# Mutating a minibinder against a DjlA domain protein

The target is the co-chaperone DjlA N-terminal domain-containing protein from Alphaproteobacteria.

Target sequence: MINRFKELFAGGWTSETVADRGRELQFAAAALLVESACSDGDFDADERASITQLLRNQFELSKDETQTLIEEAEQAVEETGQLYGFTRVIKDQYTPEQRIGMIEMLWQVAFADGNVDMYESNLIRRVAGLIFVTDMDRGLAKKRVMARLGIKDGSV

Starting binder sequence: SREEEIARLQRQLQEIEDEAYALFQKVDAKVLEDGELTPEEKQKYKDEFAPIDAKFEAVFARLKEVQAQ

All structures and binding outcomes here are predicted by computer, not measured in experiments.

## Step 1: Asp18Trp + Phe24Tyr + Ile52Gly + Phe60Leu

This combination is predicted to be very harmful. In the starting binder, Asp18 forms a salt bridge with target Arg126, Phe24 rests on target Gly129 and Phe132, Ile52 grazes target Tyr84, and Phe60 meets target Phe9 and Thr80. The variant cannot be placed reliably, and no single mutation can be blamed. The starting design remains the incumbent, the best so far.

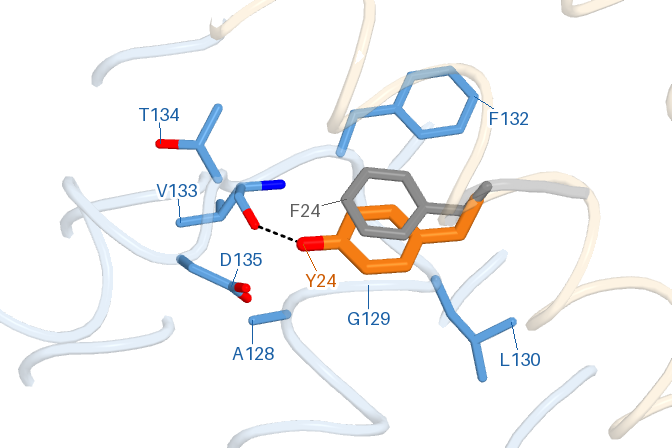
Phe24Tyr near target Gly129 and Phe132, with the old side chain gray, the new one orange and target residues blue. Throughout, dashed lines are the polar contacts of just the one model drawn; the text goes by what most predictions agree on, which may be fewer bonds.

## Step 2: Ala20Lys

Ala20Lys comes out far behind in the prediction and is dropped. The alanine, on the binder's first helix, sits against target Tyr84. With lysine there is no dependable pose, perhaps because a long, charged side chain cannot fit where a methyl group does.

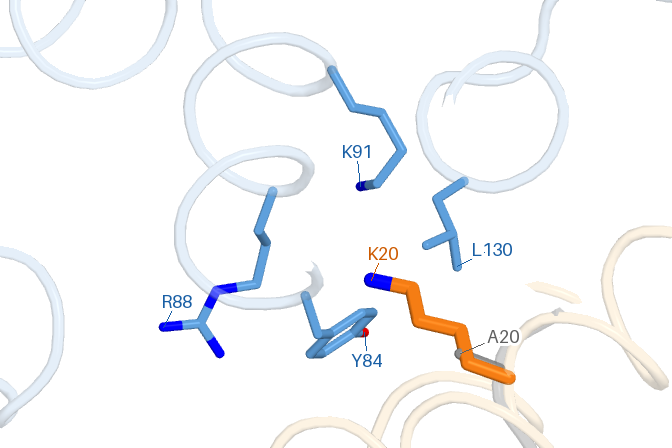
Ala20Lys overlaid on the earlier pose, with target Tyr84, Arg88, Lys91 and Leu130.

## Step 3: Tyr21His

Tyr21His is predicted to be strongly harmful, so the incumbent stands. The first-helix tyrosine covers target Arg126, Gly129 and Leu130, while the variant's placement is uncertain. Histidine's smaller, more polar ring may cover this patch poorly.

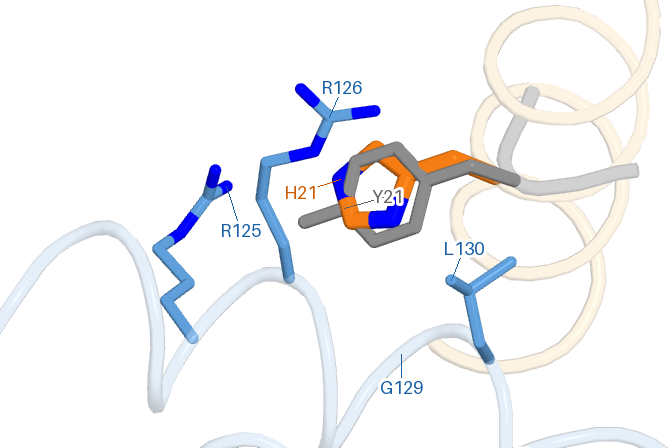
Tyr21His beside target Arg126, Gly129 and Leu130.

## Step 4: Glu17Thr

Glu17Thr comes out behind in the prediction and is not kept. The first-helix glutamate hydrogen-bonds to the backbone of target Leu83 and Tyr84, pairs with Arg126 and touches Leu130. Threonine yields no trustworthy pose and, being short and neutral, probably cannot replace these interactions.

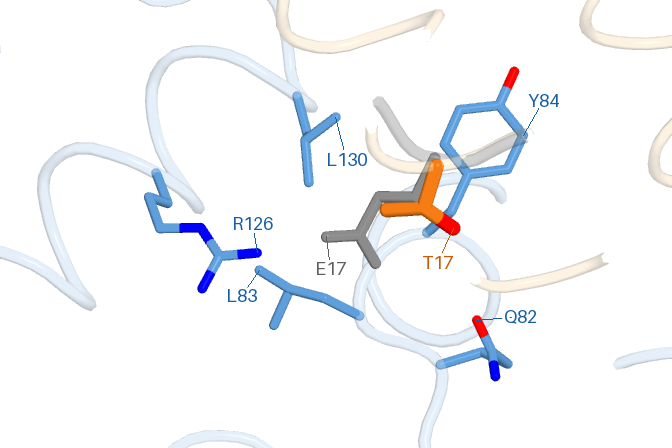
Glu17Thr among target Leu83, Tyr84 and Arg126.

## Step 5: Phe60Val

Phe60Val is predicted to be helpful and joins the incumbent. This second-helix position keeps its contact with target Phe9 and trades Thr80 for Ala10. Binder Ile16 now reaches target Tyr84, and binder Glu17 reaches target Gln82, suggesting that a smaller hydrophobic side chain lets the helices settle more snugly.

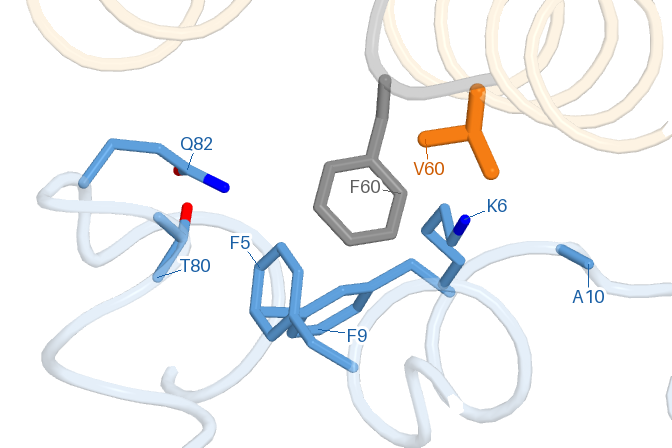
Phe60Val with target Phe9, Ala10 and Thr80.

## Step 6: Tyr21Phe + Phe24Glu + Asp53Leu + Ala54Lys

Together these mutations fall far behind in the prediction and are discarded. In the incumbent, Tyr21 and Phe24 flank target Gly129, Asp53 hydrogen-bonds to target Tyr84, and Ala54 has no lasting contact. No convincing complex emerges afterward. Losing the ring at 24 or the hydrogen bond at 53 could matter, but the effects cannot be separated.

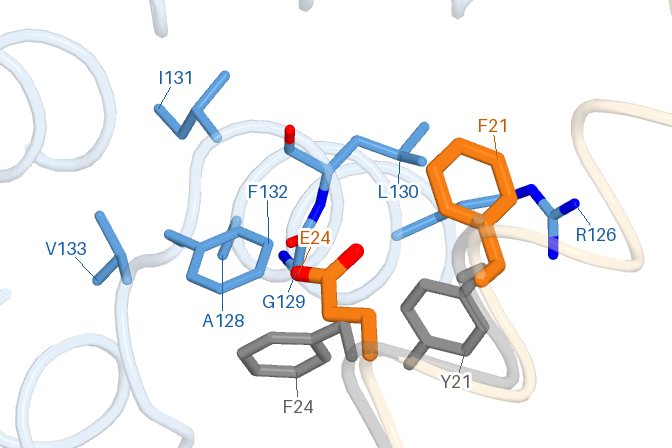
Phe24Glu and Tyr21Phe overlaid on the earlier pose, near target Arg126, Gly129 and Phe132.

## Step 7: Glu17Asp

Glu17Asp is predicted to be very harmful, and glutamate stays. Aspartate preserves the hydrogen bonds to the backbone of target Leu83 and Tyr84 but loses the Arg126 salt bridge and the Leu130 contact. Binder Tyr21 also loses target Leu130. The charge is unchanged, so reach is the likely issue: aspartate is one methylene shorter.

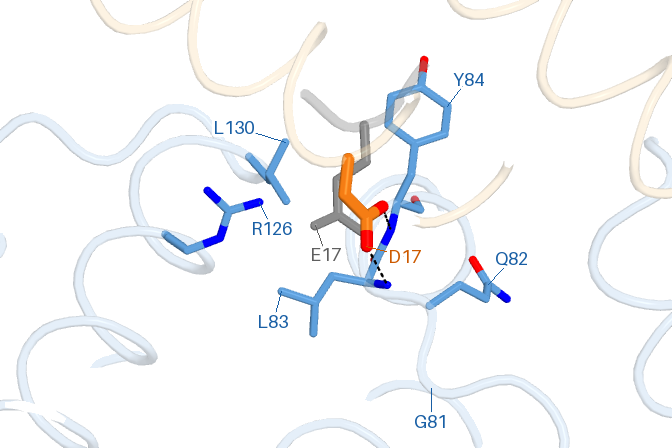
Glu17Asp with target Leu83, Tyr84, Arg126 and Leu130.

## Step 8: Glu17Ala

The prediction puts Glu17Ala far behind the incumbent, with no reliable pose. Alanine lacks the carboxylate that engages the target's backbone and Arg126. Taken with threonine and aspartate, this suggests that the site needs both glutamate's charge and its length.

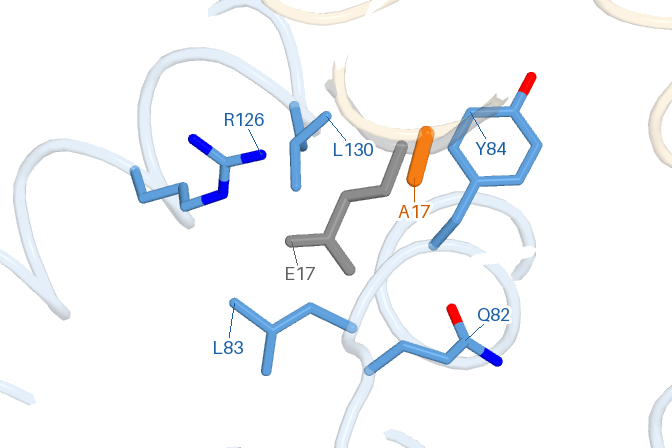
Glu17Ala overlaid on the earlier pose, beside target Leu83, Tyr84 and Arg126.

## Step 9: Phe49Arg

Phe49Arg comes out ahead in the prediction and is carried forward. The second-helix phenylalanine leans on target Phe132, whereas arginine lies against target Tyr84 and hydrogen-bonds to it. Binder Val27 picks up target Phe132, and binder Asp53 gains packing against target Arg88. Arginine may suit a tyrosine neighbor because it offers both a long packing surface and a polar tip.

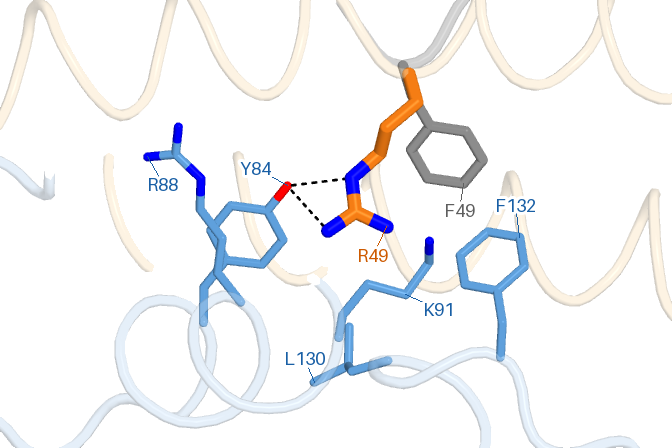
Phe49Arg near target Tyr84, Lys91 and Phe132.

## Step 10: Phe24Thr + Arg49Thr + Glu57Lys + Gln67Asp

This set is predicted to be severely harmful and is rejected. The binder adopts a different pose: position 24 leaves the target's Phe132 patch for Tyr119, position 49 loses target Tyr84, and position 57 loses its salt bridge to target Arg88. Previously unengaged, position 67 now pairs with target Arg88 and Lys91. New salt bridges alone do not signal a better design.

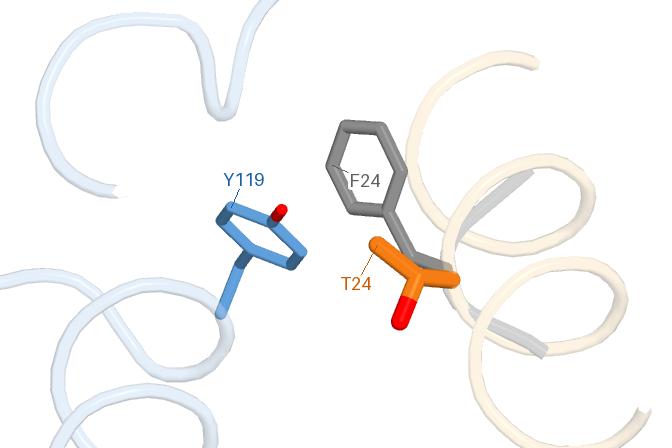
Phe24Thr with target Tyr119, the old binder superimposed on the new pose.

## Step 11: Tyr21Phe + Glu33Lys + Lys46Glu + Pro51Val

These mutations are predicted to be helpful together, and all enter the incumbent. Binder Phe21 keeps target Arg126 and Gly129 while exchanging Leu130 for Arg125. On the second helix, Glu46 forms a salt bridge with target Lys91, where lysine had no steady partner. Binder positions 33 and 51 stay unengaged.

Elsewhere, binder Tyr45 gains target Lys91 and Phe132, and binder Arg49 hydrogen-bonds to the backbone of target Leu130, although packing on target Phe9 and Trp13 is lost. The charge reversal at 46 is a plausible contributor, but no variant isolates it.

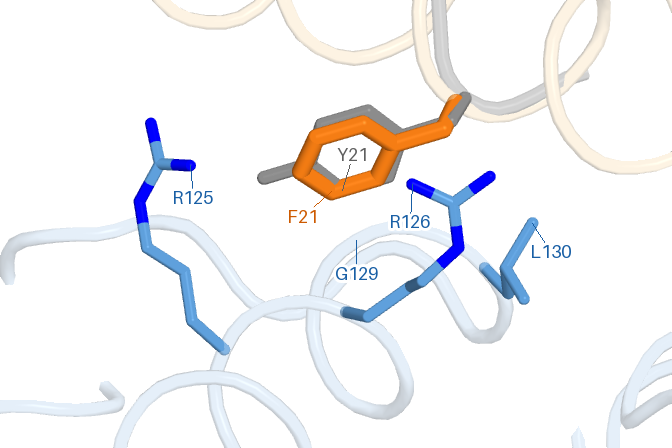
Tyr21Phe beside target Arg125, Arg126 and Gly129.

## Step 12: Phe24Glu

Phe24Glu lands far behind in the prediction and is set aside. The first-helix ring spans target Gly129, Phe132, Val133 and Thr134. Glutamate retains only Phe132 of these and pairs with target Lys91, while the pose shifts and binder Asp28 loses target Asp135. A salt bridge apparently cannot replace the ring's broad packing.

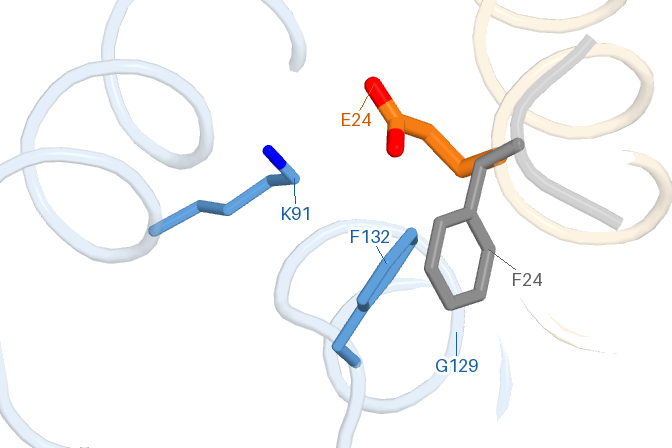
Phe24Glu with target Lys91, Gly129 and Phe132, the old binder superimposed on the new pose.

## Step 13: Leu63Ile

Leu63Ile is predicted to be harmless but no real gain, so the incumbent holds. The second-helix leucine only brushes target Ala10, and isoleucine makes no persistent contact. Such a peripheral site probably cares little about side-chain branching.

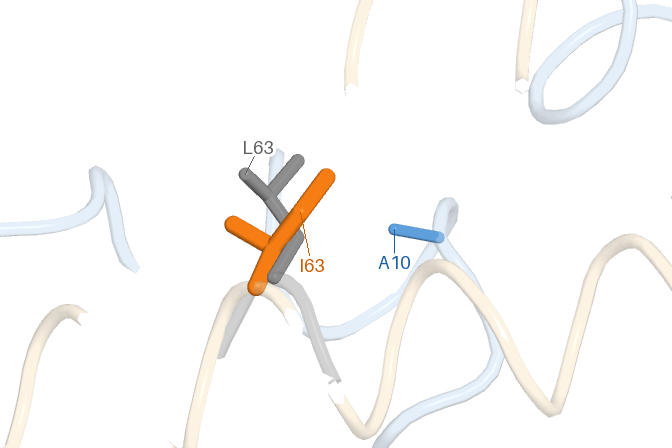
Leu63Ile near target Ala10.

## Step 14: Phe56Ile

Phe56Ile is predicted to be highly harmful and is not adopted. The second-helix ring lies across target Tyr84, Gly85 and Arg88, but isoleucine reaches only Tyr84. Binder Glu17 also loses its hydrogen bond to that tyrosine's backbone. A flat ring may fit the space over a glycine better than a branched chain does.

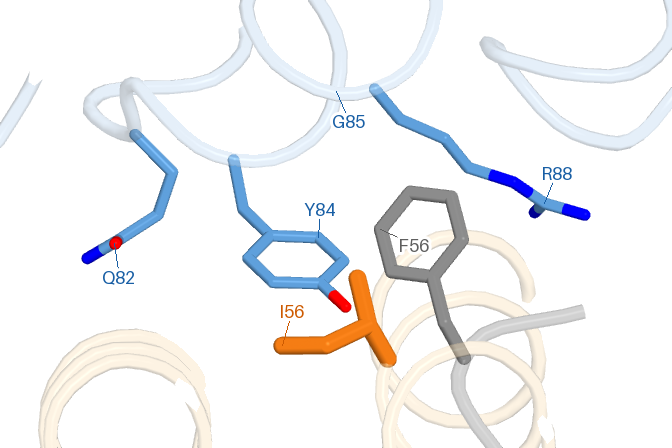
Phe56Ile with target Tyr84, Gly85 and Arg88.

## Step 15: Phe24Leu + Gln25Arg + Asp28Glu + Arg49Lys

In the prediction, this variant comes out far behind the incumbent. It alters binder Phe24's packing around target Phe132, Gln25's glancing contact with target Arg125, Asp28's hydrogen bond to the backbone of target Asp135, and Arg49's bonds to target Tyr84 and Leu130. Without a credible new pose, the contacts cannot identify the cause.

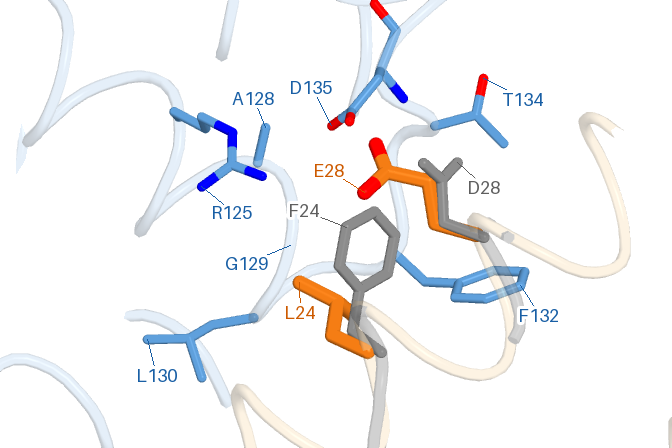
Phe24Leu and Asp28Glu overlaid on the earlier pose, near target Gly129, Phe132 and Asp135.

## Step 16: Asp18Tyr + Phe21Lys + Phe24His + Asp53Glu

The group is predicted to be very harmful, leaving the incumbent unchanged. It removes binder Asp18's salt bridge to target Arg126, replaces the hydrophobic rings around target Gly129, and lengthens the aspartate bonded to target Tyr84. Binder Lys21 might also be repelled by target Arg125 and Arg126, though the pose is too uncertain to tell.

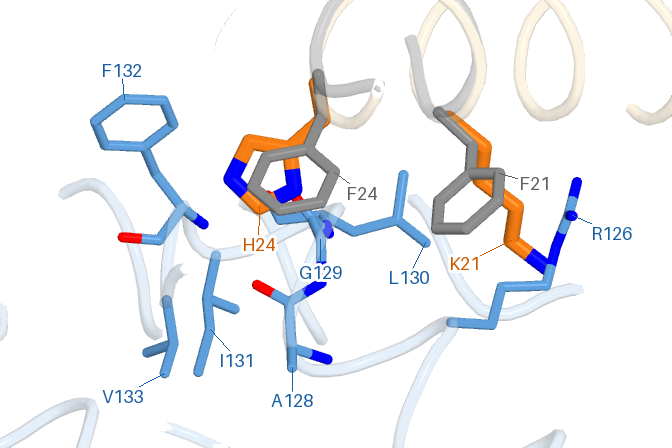
Phe21Lys and Phe24His overlaid on the earlier pose, with target Arg126, Gly129 and Phe132.

## Step 17: Gln67Ile

Gln67Ile comes out about level in the prediction and is not retained. Near the binder's C-terminus, glutamine has no stable partner, while isoleucine touches target Ile2. This outlying hydrophobic contact seems to add little.

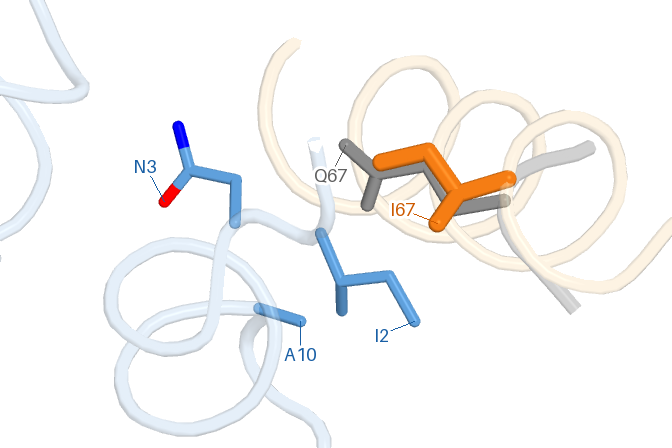
Gln67Ile near target Ile2, Asn3 and Ala10.

## What this target wants from a binder

The best design is the incumbent from step 11, which comes out far ahead of the start in the prediction. It carries Tyr21Phe + Glu33Lys + Lys46Glu + Phe49Arg + Pro51Val + Phe60Val.

Final binder sequence: SREEEIARLQRQLQEIEDEAFALFQKVDAKVLKDGELTPEEKQKYEDERAVIDAKFEAVVARLKEVQAQ

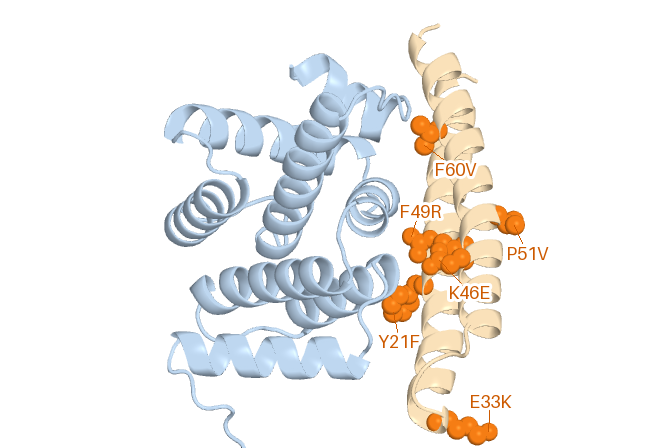
The final complex, with the target pale blue, the binder pale orange and side chains that differ from the start as orange spheres.

On the binder's first helix, the predictions favor glutamate at 17, linking the target's Leu83 and Tyr84 backbone to Arg126, and a small residue at 20 against target Tyr84. They also favor phenylalanine or tyrosine at 21 and phenylalanine at 24, covering the surface around target Gly129.

On the second helix, they favor arginine at 49 and phenylalanine at 56 around target Tyr84, with a compact valine at 60. Binder Asp18, Glu46 and Glu57 complement target Arg126, Lys91 and Arg88, respectively, and binder Asp53 hydrogen-bonds to target Tyr84, although none of these acids is tested alone.

The predictions argue against shortening binder Glu17, putting lysine at 20 or histidine at 21, and giving up the rings at 24 and 56. The changes tried at peripheral positions 63 and 67 make little predicted difference.